Scientist: How does the starting design sit on its target, the thiamine biosynthesis protein ThiS from the Bacillus cereus group?

The target is: MKLFLTDHLLVRLGNEVKLEDNGTFFVDVNTYKDLKNELKKYPLYTELYQEDGKLKNKYFLVLNNEVIEEEHIEKIQFNSDMELTVLLQFAGG

The starting minibinder, of 63 residues, is: SPLSPEEMRRQMGLIAPDFKRLARKDKALAIKVLNYIKKEFYPDDPEIQAFLQEVIDYIKAQN

This is the structural model for those sequences.
């Protein structure tokens, strides 16, 4: 699957990450659980996720051109053509 | 607690560059997501809606 991150999240991947020409980061995982485990290698994990492993409420996910909740994406089998975008939700109360 | 109008504009200024980056990659998706945010997250906030529409209009004017 491919991960598309905004600039303030990209800096949390570190220097070792090779981006594709379109700015995506390829992650060789088949599930959202395995994606989260792979991201634990980077400072990005603690930026995105709470200690209980839930996505911080200031972020939201876009998969296959649709906004998706974590409980739904947990049931999806990824393929190499899928793109996940992580976006900052505006924090208005 | 609600943000002041100045703080709200400052926060929206921080996220607008990220949507411009998304729009370079996929213009239609960027517009779709911004319209979703306008409608679903801020249905009763005309200041945020106007700002998001400015970002949408900027993206539409590219190319």
């Amino acid at each position: 699957m491919k991960l598309f991150l905004t600039d303030h999240l990209l800096v949390r991947l570190g220097n070792e990450v090779k981006l594709e020409d379109n700015g995506t980061f390829f992650v060789d995982v088949n599930t959202y659980k395995d994606l989260k485990n792979e991201l634990k290698k980077y400072p990005l994990y603690t930026e995105l996720y709470q200690e209980d492993g839930k996505l911080k409420n200031k972020y939201f996910l876009v998969l296959n051109n649709e906004v998706i909740e974590e409980e739904h994406i947990e049931k999806i089998q990824f393929n190499s053509d899928m793109e996940l975008t992580v976006l900052l939700q505006f924090a208005g109360g | 607690s609600p943000l002041s109008p100045e703080e709200m504009r400052r926060q929206m200024g921080l996220i607008a560059p990220d949507f411009k980056r998304l729009a370079r990659k996929d213009k239609a998706l960027a517009i779709k997501v911004l319209n979703y945010i306008k409608k679903e997250f801020y249905p009763d906030d005309p200041e945020i809606q106007a700002f998001l529409q400015e970002v949408i209009d900027y993206i539409k004017a590219q190319n």

Colleague: All structures and outcomes here are computed predictions, with no laboratory measurement behind them. The binder gathers L3, M8, Q11, I15, Y42 and I48 around F90 in the target's tail. Further along helix 1, D18 meets target T6 and H8, F19 rests on target L87, and R21, L22 and K25 lie against target F4. Helix 2 covers target F60 and the loop from N65 to V67.

Scientist: Does the first round, M8L/L22V/V33F, favour binding or disfavour it?

Colleague: It is predicted to disfavour it. In the starting design, binder M8, L22 and V33 touch target F90, F4 and F60, respectively. The variant has no reliable placement, so its contacts are unknown. A ring at 33 might crowd F60, but any of the mutations could be responsible.

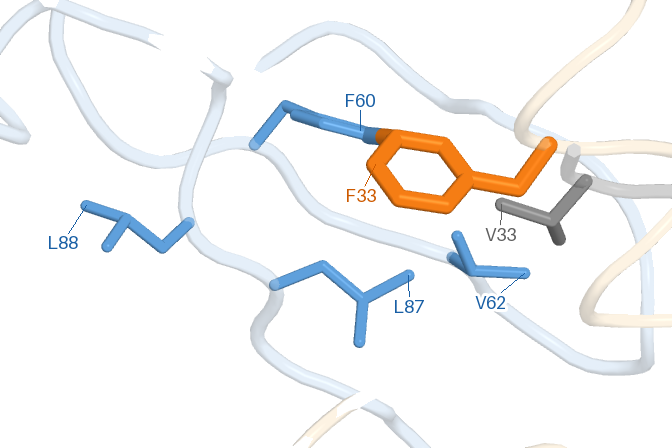
V33F is shown near target F60, V62 and L87, with the old side chain gray, the new one orange and target residues blue. Each close-up shows one of several predicted models, with close polar atoms joined by dashes; the discussion ignores those that don't recur across predictions.

Scientist: What would you expect D26Y to do to binding strength, if anything?

Colleague: Probably weaken it. Binder D26 sits in the loop between the first two helices and only grazes target N65. With tyrosine, the binder's position becomes uncertain. So faint a contact explains little, though aspartate often stabilises turns and may do that here.

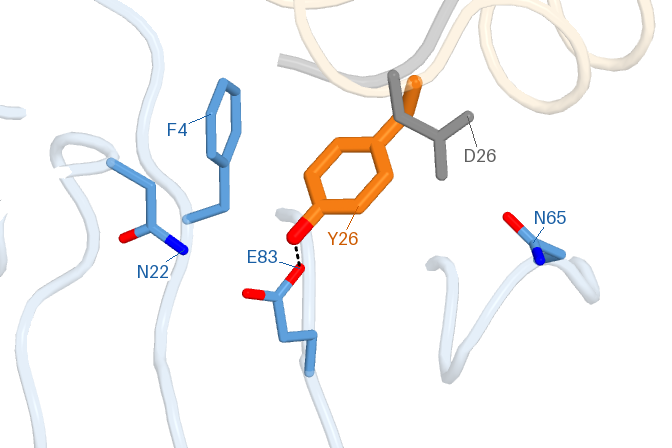
D26Y is shown with target F4, N22, N65 and E83.

Scientist: How does Q11I/R21Y/Y36W fare compared with the starting design?

Colleague: It fares worse in the prediction, so the start remains the working design. Binder Q11 touches target F90, and binder Y36 touches target V67. Binder R21 lies on target F4, pairs with D7 and hydrogen-bonds to the backbone of L5 and G23. Tyrosine cannot form that salt bridge, but without a dependable structure or separate variants, the cause stays open.

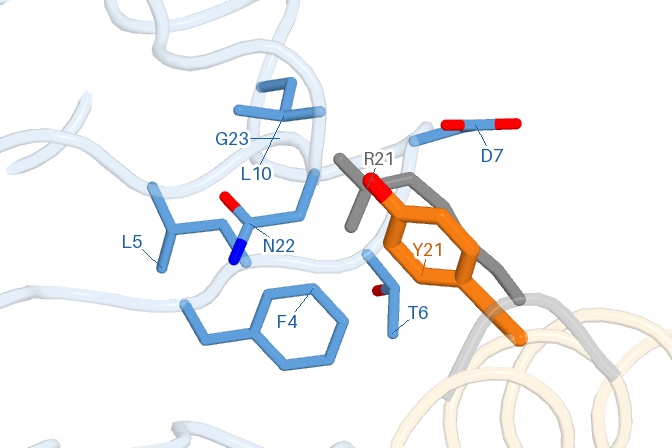
R21Y is shown with target F4, L5, D7 and G23.

Scientist: Is binding gained or reduced with F41M?

Colleague: Gained, by prediction, and this becomes the working design. In helix 2, F41 contacts target F60 and Q89, while methionine keeps only F60. Elsewhere, binder Q11 gains a hydrogen bond to the backbone of target A91, binder K25 reaches target N22, and binder L52 meets target F90. The flexible side chain may let the rest of the interface settle more closely.

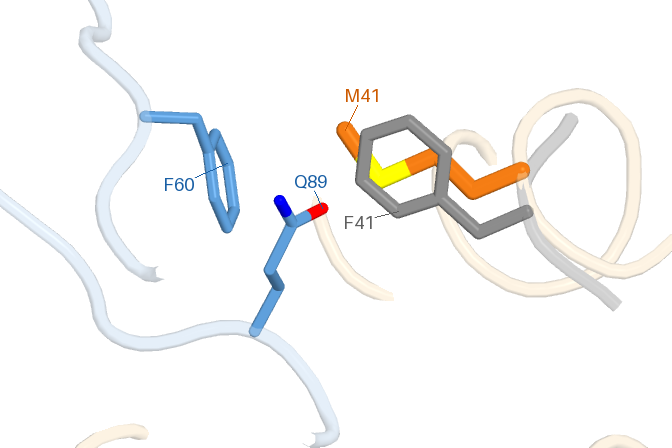
F41M is shown with target F60 and Q89.

Scientist: Does the L22D variant lose affinity for the target?

Colleague: Yes, a great deal of predicted affinity is lost. Binder L22, in helix 1, rests against target F4, and the aspartate variant finds no convincing way to dock. Burying a charge beside an aromatic ring probably strips away its water without offering a partner in return.

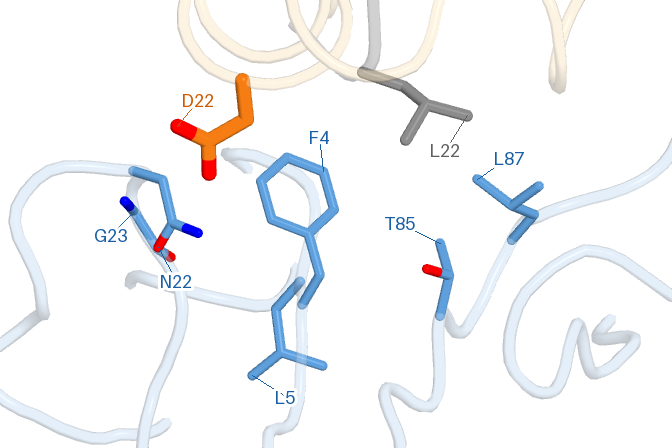
L22D is overlaid on the earlier design's pose, near target F4, T85 and L87.

Scientist: Does the D18Q variant bind less or more avidly than the working design?

Colleague: Far more avidly, as modelled, and D18Q is carried forward with F41M. In helix 1, D18 hydrogen-bonds to target T6 and H8. Glutamine gives up those bonds, lies against T6, L87 and L88, and hydrogen-bonds to the L88 backbone. Its longer, neutral side chain can donate a hydrogen bond, which plausibly helps secure the base of the target's tail. Binder M12 also reaches target F90, while binder L52 leaves it and binder Q11 stops packing against target A91.

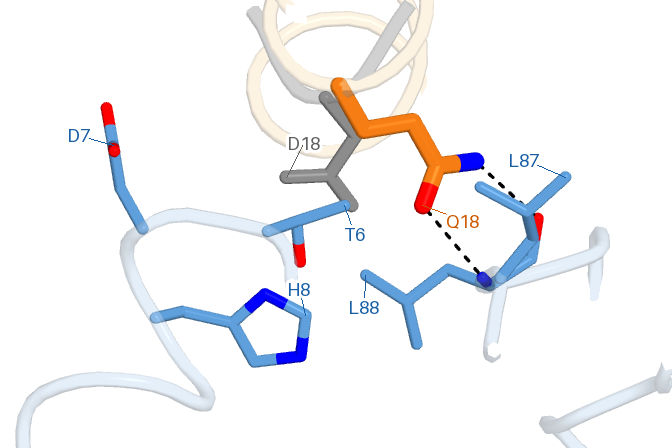
D18Q is shown with target T6, H8, L87 and L88.

Scientist: Does L14V/K32R/V33R favour binding or disfavour it?

Colleague: It strongly disfavours predicted binding. Binder L14 touches target L88, while binder K32 bonds to the backbone of target N65 and pairs with E66. Binder V33 nestles against target F60 and V62. No trustworthy complex emerges for the variant. A long, charged arginine in that greasy spot at 33 is a reasonable suspect, though it is not tested alone.

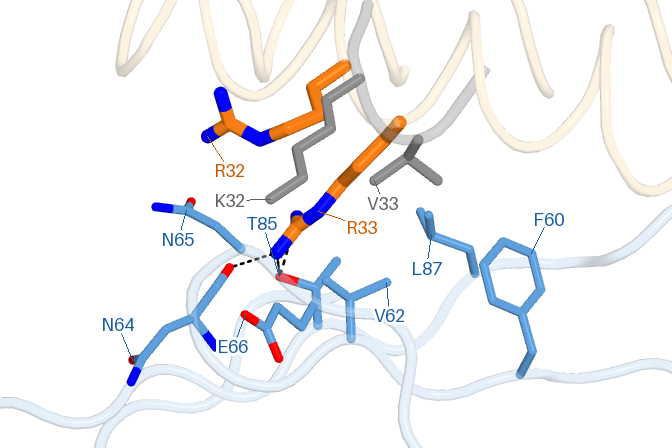
V33R and K32R are shown with target F60, V62, N65 and E66.

Scientist: What should R21K do to the strength of binding?

Colleague: Probably nothing, according to the prediction, and the working design keeps arginine. Lysine preserves the contact with target F4, the hydrogen bond to the L5 backbone and the salt bridge with D7, losing only the touch on T6. Another long, positive side chain seems able to do much the same job.

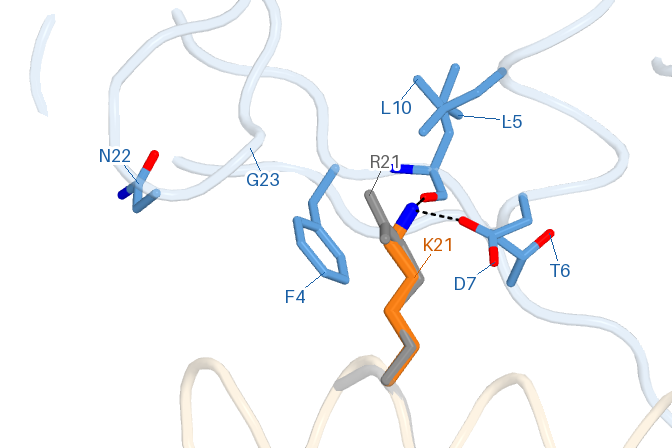
R21K is shown with target F4, L5, T6 and D7.

Scientist: How does K25R fare against the target?

Colleague: It is predicted to fare worse than the working design. Binder K25, at the end of helix 1, touches target F4 and N22 and forms a salt bridge with E83. Arginine retains F4 and E83 but loses N22, while binder M41 picks up target Q89. Since the charge is unchanged, lysine's slimmer tip may simply fit better.

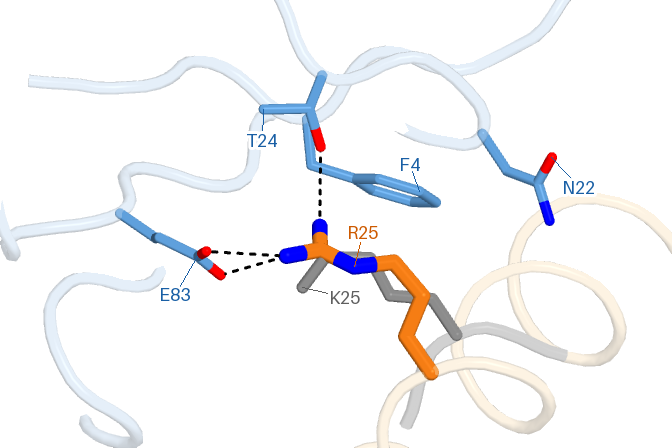
K25R is shown with target F4, N22, T24 and E83.

Scientist: Is binding gained or reduced with M12L/I15L/Y42A?

Colleague: Greatly reduced, in the model. All three binder positions face target F90. Leucine at 12 only brushes the ring, and leucine at 15 keeps target L88 and F90 but loses Q89. Alanine at 42 gives up both tyrosine's packing on F90 and its hydrogen bond to that residue's backbone. Elsewhere, target V62 trades binder V33 for L29, and binder M41 reaches target Q89. A looser hold on the tail is the likely cause, though each mutation's share is unknown.

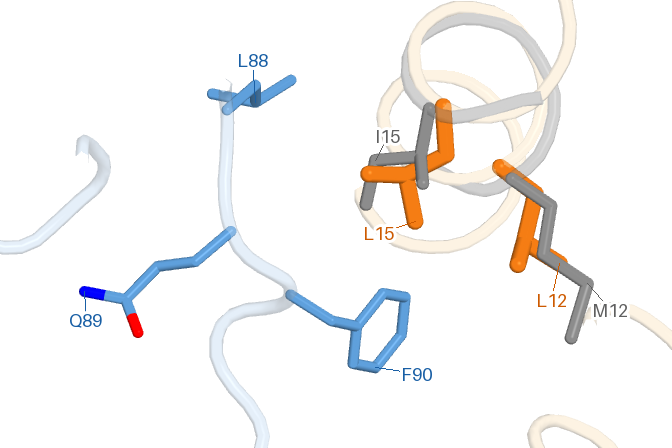
I15L and M12L are shown with target L88, Q89 and F90.

Scientist: Does the L22Y variant lose affinity?

Colleague: No, predicted affinity is about preserved, and leucine stays. Tyrosine keeps the contact with target F4 and extends to T85 and L87, with no evident benefit. Taken with L22D, this suggests that the position needs a nonpolar surface and has room for a ring.

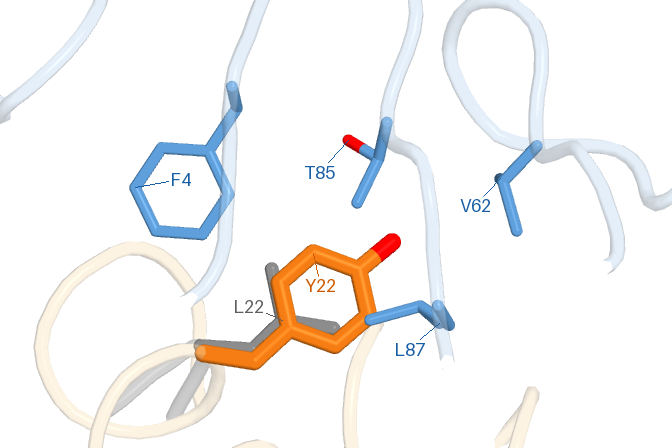
L22Y is shown with target F4, V62, T85 and L87.

Scientist: Does K25A bind less or more avidly than the working design?

Colleague: Less avidly, by prediction. Alanine still touches target F4 but loses N22 and the salt bridge with E83. Binder R21 also loses its hydrogen bond to the backbone of target L5. Alongside K25R, this suggests that both lysine's charge and its shape matter.

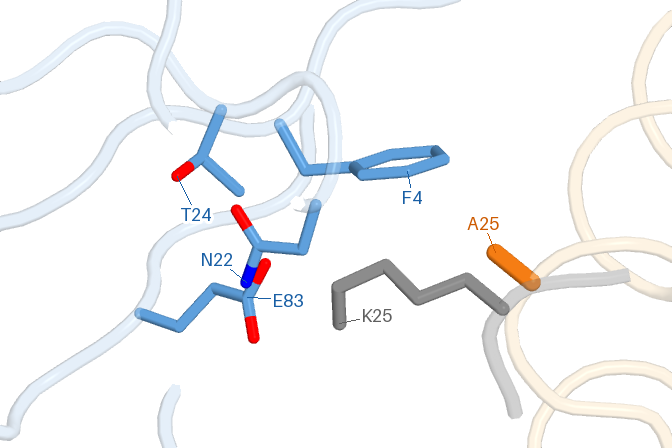
K25A is shown with target F4, N22, T24 and E83.

Scientist: Is I15V/D26M/M41G favourable or unfavourable for binding?

Colleague: Very unfavourable, as computed. Binder I15 spans target L88, Q89 and F90, binder D26 skims target N65, and binder M41 leans on target F60. The variant cannot be placed with confidence. Valine and glycine remove nonpolar bulk, and glycine may also loosen helix 2, but those effects cannot be separated from the loop mutation.

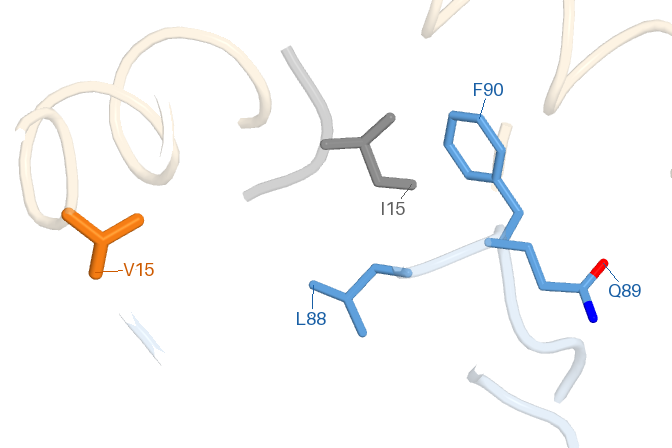
I15V is overlaid on the earlier design's pose, near target L88, Q89 and F90.

Scientist: What would you expect from F19P/R21V/I48Y?

Colleague: I would expect much weaker binding. In the working design, F19 covers target L87, R21 engages target F4 through D7, and I48 reaches target F90 from helix 3. The variant's docking is too uncertain to read. Proline could disrupt helix 1 because it lacks a backbone amide hydrogen, although the other mutations may contribute.

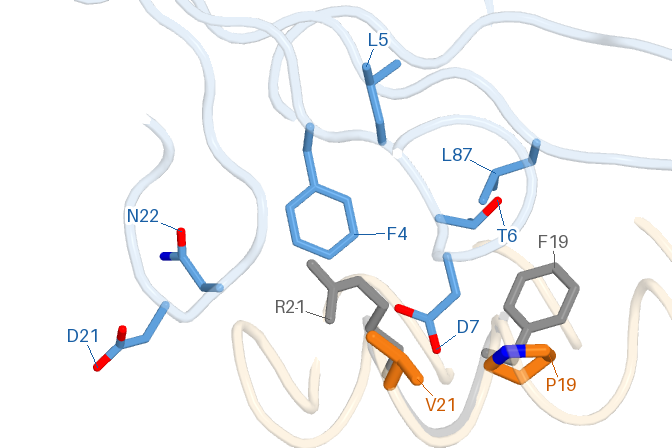
R21V and F19P are overlaid on the earlier design's pose, near target F4, D7 and L87.

Scientist: How does K25R/V33I/Y36F compare with the working design?

Colleague: It fares worse in the model. In helix 2, I33 keeps valine's contacts with target F60 and V62, and F36 keeps tyrosine's contact with target V67. Binder R25 again loses target N22. K25R is unfavourable alone and could account for the result, but that does not show the other two are harmless.

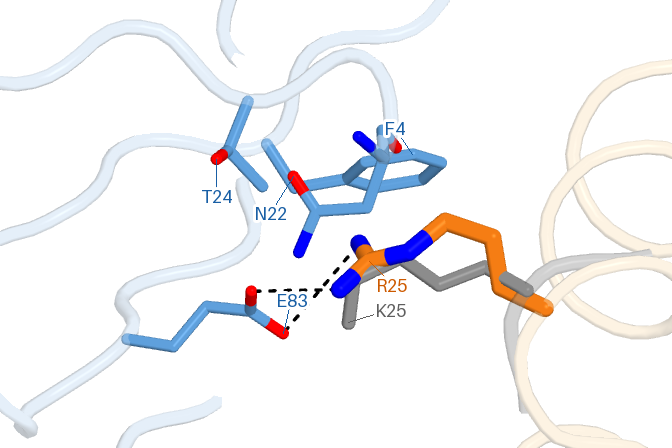
K25R is shown beside target F4, N22, T24 and E83.

Scientist: Is binding gained or reduced with L3I?

Colleague: Neither; predicted binding is about unchanged, so leucine stays. In the working design, this residue in the binder's opening loop touches target G92, and isoleucine does likewise. Such a peripheral contact seems indifferent to where the side chain branches.

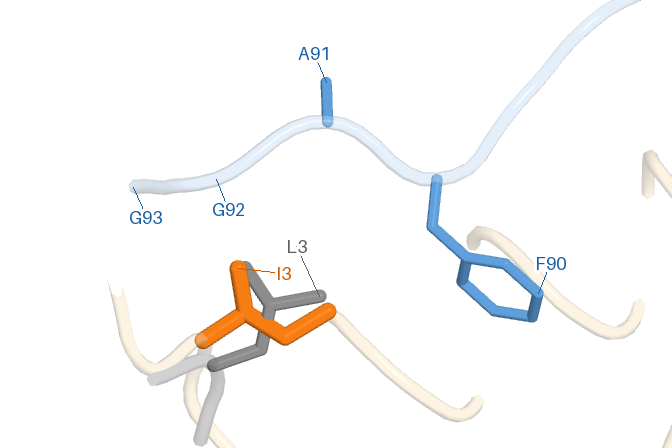
L3I is shown with target F90, A91, G92 and G93.

Scientist: Does the Q11Y/R21M/M41F variant lose affinity for the target?

Colleague: No, it gains predicted affinity and becomes the working design. Binder Q11 touches target F90 and bonds to the A91 backbone, whereas tyrosine trades that bond for packing along L88, Q89, F90 and A91. Binder M21 lies against target F4, T6 and D7, without arginine's salt bridge or backbone bond. The restored F41 touches target F60 and Q89. Binder L3 also meets target F90 and binder Y42 gains a hydrogen bond to target Q89, while binder K25 loses target N22, so that contact appears dispensable here. Broader packing on the tail may outweigh the lost polar bonds, but no single mutation can take the credit.

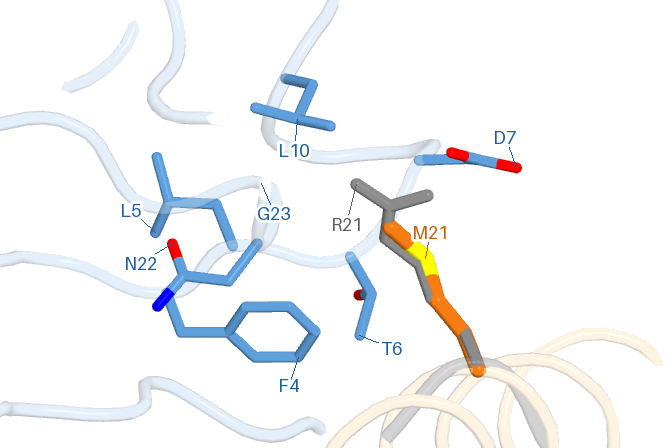
R21M is shown with target F4, L5, T6 and D7.

Scientist: Which design ranks best overall?

Colleague: The one carrying Q11Y/D18Q/R21M relative to the start, with position 41 back to phenylalanine. Its interface is confidently modelled, and it is predicted to bind far better than the starting design.

Its sequence is: SPLSPEEMRRYMGLIAPQFKMLARKDKALAIKVLNYIKKEFYPDDPEIQAFLQEVIDYIKAQN

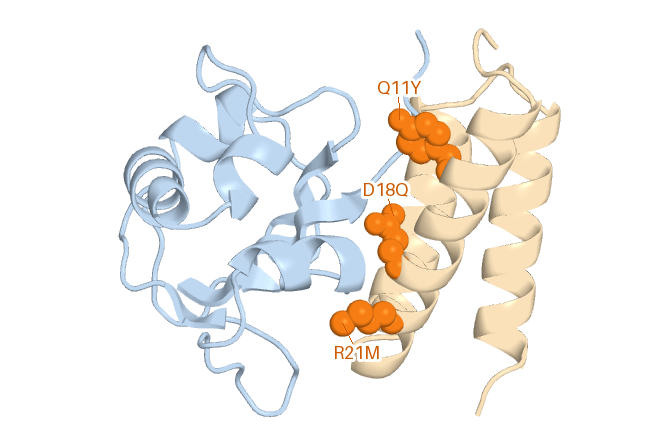
The whole final complex is shown with the target pale blue, the binder pale orange and side chains that differ from the start as orange spheres.

Scientist: What does this target want from a binder?

Colleague: The predictions favour a nonpolar and aromatic cradle around target F90, built from binder M8, Y11, M12, I15, Y42, I48 and F51. They favour glutamine at binder position 18, bonding to the backbone of target L88, which is the largest gain from a single mutation.

Around target F4, they favour leucine or tyrosine at binder position 22, and lysine at 25 to pair with target E83. Position 21 accepts a long side chain: arginine, lysine or, in the final combination, methionine. Over target F60, the better designs keep nonpolar binder residues at 33, 37 and 41. Methionine beats phenylalanine at 41 in the only isolated comparison, although the best design has phenylalanine.

The predictions argue against aspartate at 22, arginine or alanine at 25, and tyrosine at 26. With less certainty, because the mutations come in groups, they also discourage a charge at 33, proline or glycine in the contacting helices, and trimming the side chains that enclose the target's tail.